Mutations in a minibinder against a VanZ-like domain-containing protein

The target was a VanZ-like domain-containing protein from Paenibacillaceae.

Target sequence: MKQTNHSPRSWWRWLPALLWMGVIFWLSSRTGDQLGGIMPWFQKLLPFMQSFDWGHFVAYFILAFLLAYGFGARALRWRVRLLVVLLCVLYGVSDEYHQSFVDGRTPDANDIRNDGIGALLAMLALSVPMIRRRWTRFGR

Starting binder sequence: SLEELEEILEILEDDQADAQKDPDDAADVVISILSSLGLLGPEGKEAVRGAVNLMASLSRQANASNIEEVKAEVEEAKEEEAAASQ

Predicted structure:
């Protein structure tokens, strides 16, 4: 059982990302009226968020970091960070497709762009030397 | 553990070598996938290529200090192992 308990390829690292993807799906399943009921809570935590349109940016910014956590130390490779951004965009595409079946929701290609921008900014932040140094310890 | 530190050092050194290479292969793949989904016009393709180049460039800029820090941790771990075996 050599080093399996601390393997950088442990699938347990993916659970936060999978959970967050479920949260994104749940929010995507909410009708417009339901989102209006929860928006004040988001604005209390994120006062720059004036409408749920910003939610795509914030949600996918977070998702990108959680996907990078799943990759662990491999996310120190720039090509892996690019893969994370691509995965976020692809999930955003699937999420927009899902939204086409939800009453009160209108799919919008600009949402996919915001998803990609959020993920890209997260991975650019991970490229900052201070954050990368913390990642070398966190990614173990 | 020393083994994990050496693995991280290898990852960083490989990434630095890769970041010196032309990133166009990665940009071409991303552009191909996103274009097949109908997500990119001509300006979008240029933006994706810019973002890919930016990621590679930031790795080139950041890796030197990260590599030196991890090398120091590797040496420290080796010294600890040597001391423990006395």
């Amino acid at each position: 059982m050599k080093q399996t308990n601390h393997s950088p390829r442990s699938w347990w690292r993916w659970l936060p990302a999978l959970l967050w993807m479920g949260v994104i799906f749940w929010l995507s399943s909410r009708t417009g009226d339901q989102l209006g009921g929860i928006m004040p809570w988001f604005q209390k935590l994120l006062p720059f968020m004036q409408s749920f349109d910003w939610g795509h940016f914030v949600a996918y910014f977070i998702l990108a970091f959680l996907l990078a956590y799943g990759f662990g130390a491999r996310a120190l490779r720039w090509r892996v960070r690019l893969l994370v951004v691509l995965l976020c965009v692809l999930y955003g595409v699937s999420d927009e497709y899902h939204q086409s079946f939800v009453d009160g929701r209108t799919p919008d290609a600009n949402d996919i762009r915001n998803d990609g921008i959020g993920a890209l900014l997260a991975m650019l932040a991970l490229s900052v030397p201070m954050i990368r140094r913390r990642w070398t310890r966190f990614g173990r | 553990s020393l083994e994990e530190l050496e693995e991280i050092l290898e990852i960083l050194e490989d990434d630095q070598a890769d970041a010196q290479k032309d990133p166009d292969d990665a940009a071409d793949v991303v552009i191909s996938i996103l274009s097949s989904l109908g997500l990119l016009g001509p300006e979008g393709k240029e933006a994706v290529r810019g973002a890919v180049n930016l990621m590679a460039s930031l790795s080139r800029q950041a890796n030197a200090s990260n590599i030196e820090e991890v090398k120091a941790e590797v040496e420290e771990a080796k010294e600890e192992e040597a001391a423990a075996s006395q």

All structures and effects on binding were computed, not measured, and may be mistaken.

1. A56V, in the binder's third helix, was predicted to improve binding. Alanine had rested against the target's W78 and valine did too, probably covering the indole ring more fully with its branched side chain. Binder M55 also reached that ring, while binder S59 left it. The mutant became the parent sequence, on which further mutations were made.

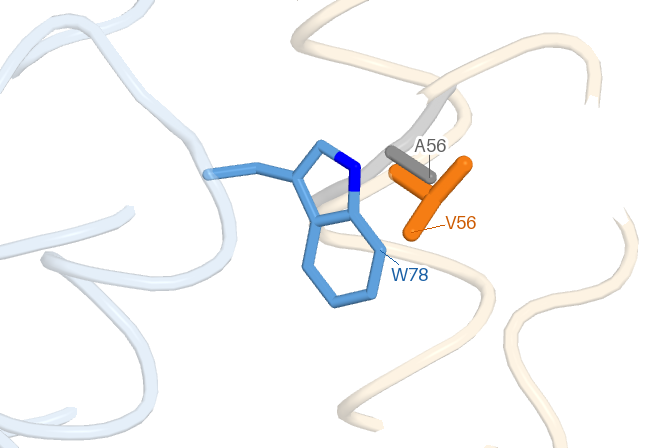
A56V beside target W78, with the old side chain in gray, the new one in orange and the target in blue. Dashes in these pictures mark polar contacts in a single prediction; the text goes by what most predictions agree on, which may be fewer bonds.

2. S59Y, a turn further along that helix, gave a predicted loss and was dropped. Serine had donated or accepted a hydrogen bond at target R81. Tyrosine instead lay against target W78 and R81 and bonded to the backbone of L76, while binder L39 and A51 lost their hydrophobic contacts. The ring's new interactions apparently could not replace the fit of a small polar residue.

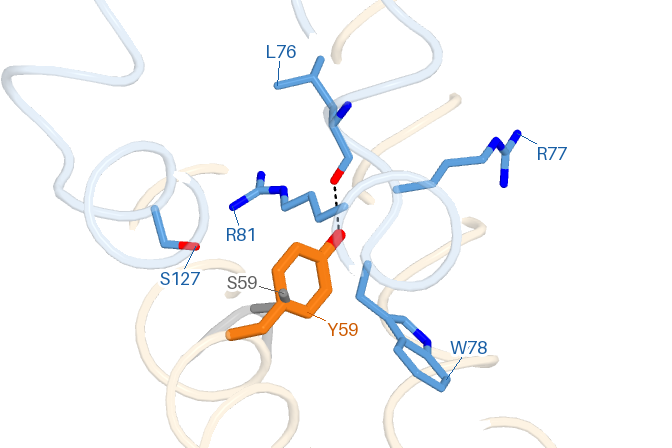
S59Y with target L76, R77, W78, R81 and S127.

3. L5Q, in the first helix, left predicted affinity about the same. Leucine had leaned on target R140, which glutamine only grazed, and binder E73 lost its salt bridge to that arginine. These contacts seemed to count for little, and the parent sequence stood.

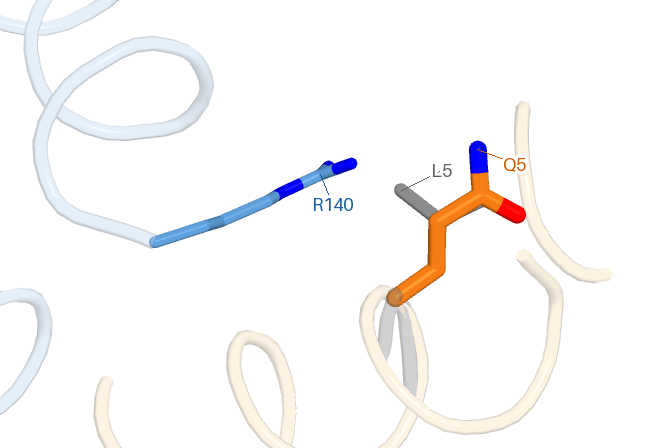
L5Q near target R140.

4. N66E, in the third helix, was expected neither to help nor to hurt, and was not kept. Asparagine had touched and hydrogen-bonded to target R132, and glutamate transferred both interactions to target T136. The exchange of one partner for another appeared to be roughly even.

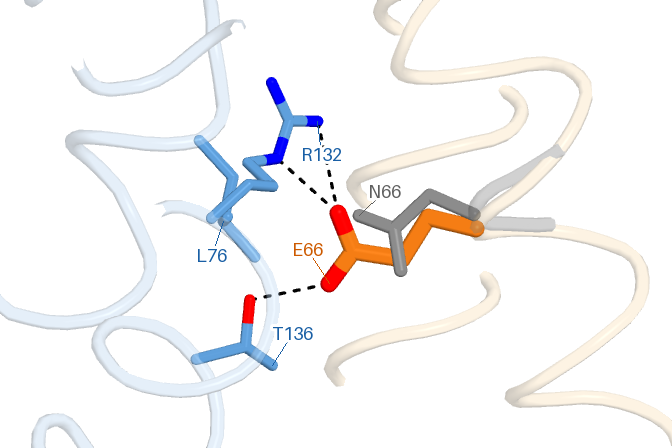
N66E with target L76, R132 and T136.

5. N66Q, at the same position, was predicted to strengthen binding. Glutamine, an amide one methylene longer than asparagine, preserved the contact and hydrogen bond with target R132 and also bonded to target T136. Engaging both residues at once was the likely benefit, although some binder contacts with target R132 and R140 lapsed elsewhere. The mutation joined A56V in the parent sequence.

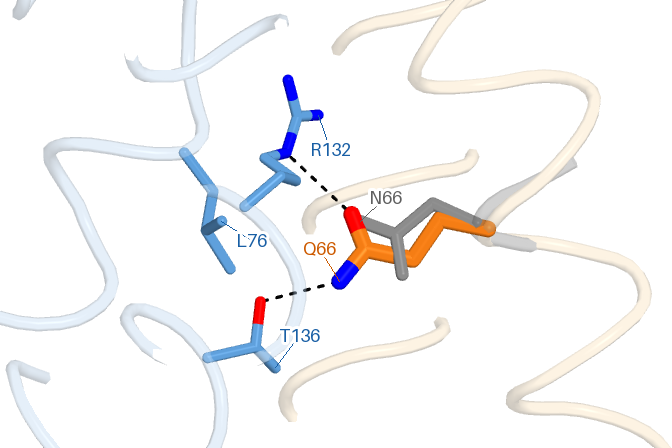
N66Q with target L76, R132 and T136.

6. S57A, also in the third helix, made no appreciable difference to predicted binding. Neither serine nor alanine was in consistent contact with the target, so the hydroxyl presumably had no role at the interface. Serine was retained.

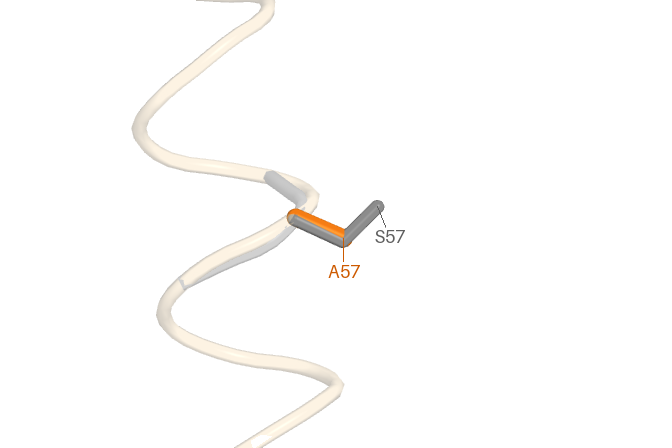
S57A, with no target residue close enough to be drawn.

7. G41S, in the loop between the second and third helices, was predicted to be neutral. The position made no lasting contact with the target before or after, and the loop seemed to tolerate a small side chain in place of flexible glycine. The parent sequence was unchanged.

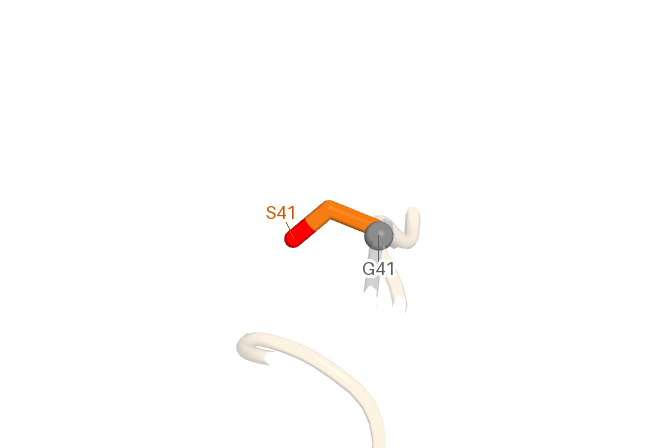
G41S, with no target residue near enough to show.

8. With L12F, in the first helix, predicted affinity was lower. Phenylalanine maintained leucine's contact with target L76 and extended to target R132, but the surrounding contacts changed: binder I11 parted from L76, and binder A62 traded target S127 for R132. The rigid ring may have been too bulky for a space that suited leucine, which stayed in place.

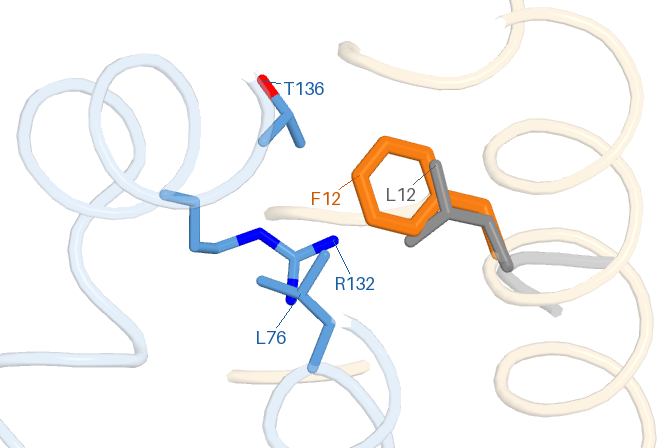
L12F among target L76, R132 and T136.

9. A83E, near the end of the third helix, brought neither a predicted gain nor a loss. Like alanine, glutamate found no stable partner on the target, suggesting that extra negative charge was of little use away from the target's arginines. It was not carried forward.

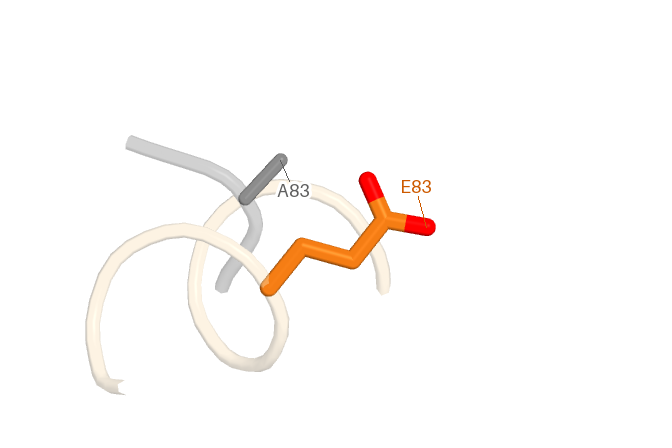
A83E, with no target residue within drawing distance.

10. E4D, early in the first helix, had essentially no effect on predicted affinity. Glutamate had formed a salt bridge with target R140, which the shorter aspartate scarcely reached. As with L5Q, contact with this arginine at the end of the target chain looked dispensable. The parent sequence kept glutamate.

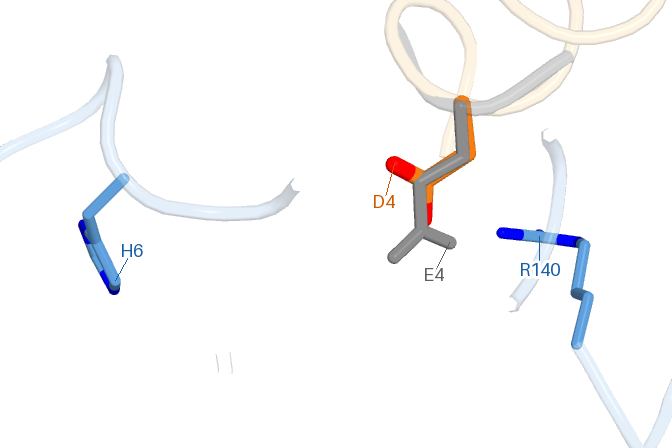
E4D with target H6 and R140.

11. D15S, further along the first helix, was predicted to impair binding and was discarded. Aspartate had lain against target R77 and hydrogen-bonded to the backbone of W78. Serine turned to target L76 and its backbone, binder I11 and L12 lost their hold on that leucine, and binder K21 came close to the like-charged target R79. Aspartate probably held the helix in register along this basic stretch, a role that new contacts from binder D18 did not make up for.

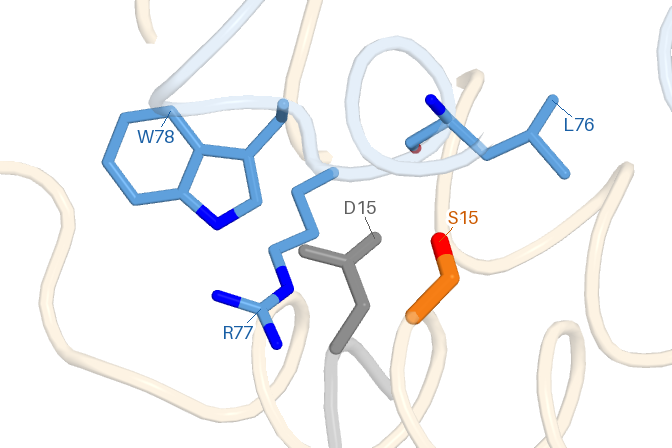
D15S beside target L76, R77 and W78.

12. S59W, in the third helix, produced a large predicted loss. The hydrogen bond to target R81 disappeared, and the indole pressed against target W78, R81, L82, L120, M123 and L124 as the binder shifted on the target. The broad contact therefore seemed to come at the price of displacing the binder from a better arrangement. Serine remained in the parent sequence.

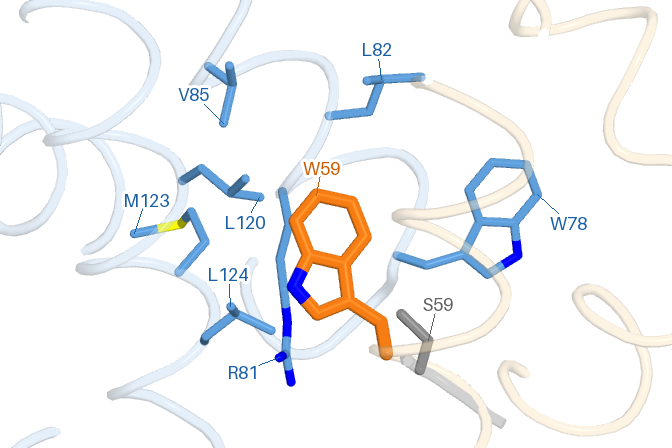
S59W, with the old binder laid onto the new pose, among target W78, R81, L82, V85, L120, M123 and L124.

13. L12Y, in the first helix, was expected to hurt binding and was not adopted. Where leucine had met target L76, tyrosine met both L76 and R132. Its neighbors rearranged much as they had around phenylalanine, and binder Q66 also lost its hydrogen bond to target T136. The similar outcomes pointed to aromatic bulk, more than the hydroxyl, as the difficulty.

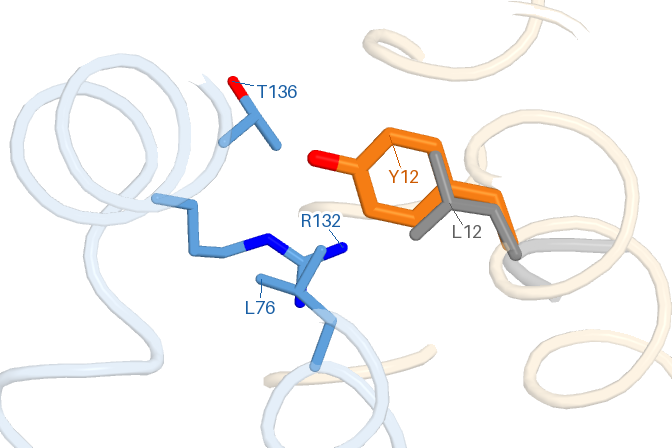
L12Y among target L76, R132 and T136.

14. Q66H, in the third helix, left predicted binding about level with that of the parent sequence. Histidine still touched and hydrogen-bonded to target R132, but rested against target T136 without glutamine's bond to it. This suggested that reaching both residues mattered more than the kind of contact made with the threonine. Glutamine was kept.

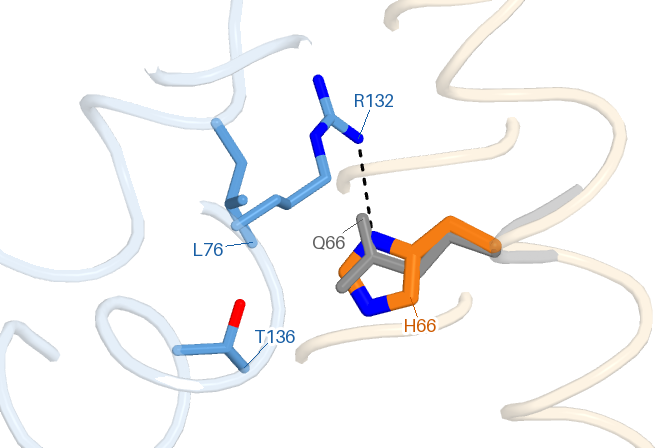
Q66H with target L76, R132 and T136.

15. L39I, in the loop after the second helix, scarcely altered predicted affinity. Leucine had sat against target I112, whereas its isomer only brushed target V89, V93 and I112. A close fit at this spot seemed unnecessary, and the parent sequence stayed as it was.

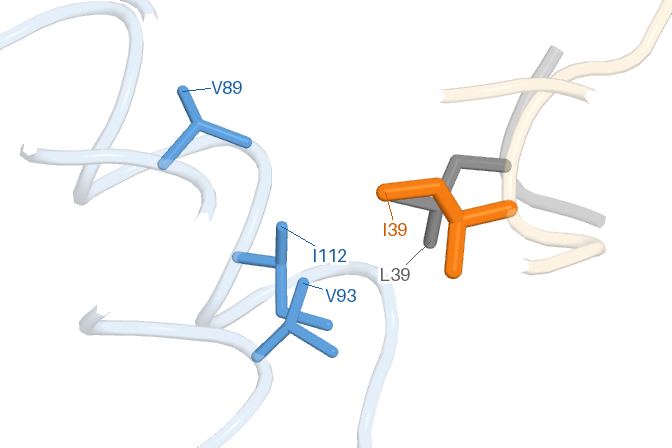
L39I near target V89, V93 and I112.

16. S59I, in the third helix, was predicted to weaken binding greatly and was rejected. Isoleucine touched target W78 and R81, but its side chain could not reproduce serine's hydrogen bond, and binder I8, I11 and L39 each lost a contact. Every replacement at this position had added bulk and removed the bond to R81, so the two likely causes could not be separated. Tyrosine's alternative bond to the target backbone may explain why it had cost less.

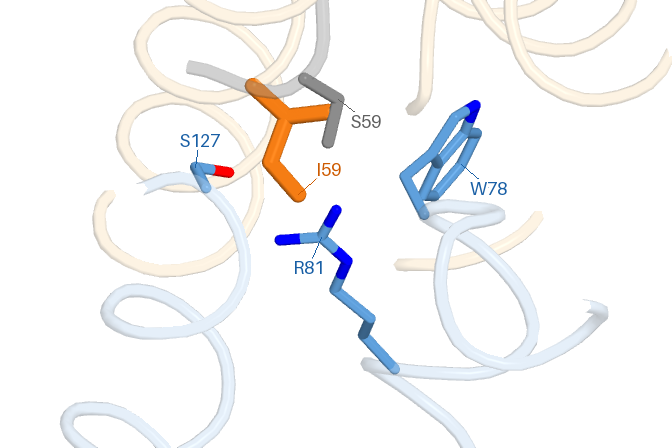
S59I with target W78, R81 and S127.

The best design combined A56V and N66Q, and its predicted affinity was much higher than that of the starting binder. Its interface was modelled with confidence.

Final binder sequence: SLEELEEILEILEDDQADAQKDPDDAADVVISILSSLGLLGPEGKEAVRGAVNLMVSLSRQANASQIEEVKAEVEEAKEEEAAASQ

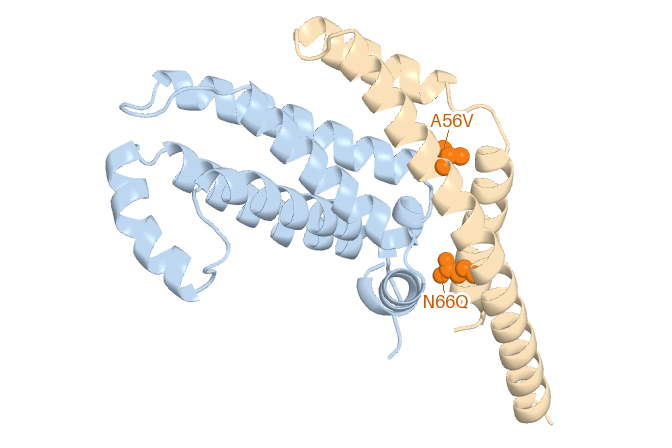
The whole final complex, with the target in pale blue, the binder in pale orange and the mutated side chains V56 and Q66 as orange spheres.

The predictions favored a binder that surrounded target W78 with nonpolar side chains, supplied by P23, A26, V52, M55 and V56, with valine preferred to alanine at position 56. Binder V30, I33 and L34 continued this surface over target L82 and L86, and binder A51, L54 and L58 covered target L120 and L124, although none of these positions was varied.

Along the target's basic surface, the predictions favored well-placed polar groups: aspartate at binder position 15 for the backbone of target W78, serine at 59 for target R81, and a residue at 66 that reached both target R132 and T136, as glutamine and histidine did. Binder D14, D18, D25 and E69 made salt bridges with target R77, R79 and R133, but their value was not tested.

The changes to avoid were aromatic rings at binder position 12, serine at 15 and bulky residues at 59, all predicted to weaken binding despite the new contacts they made. The mutations tried at binder positions 4, 5 and 39, and away from the interface at 41, 57 and 83, offered no predicted gain.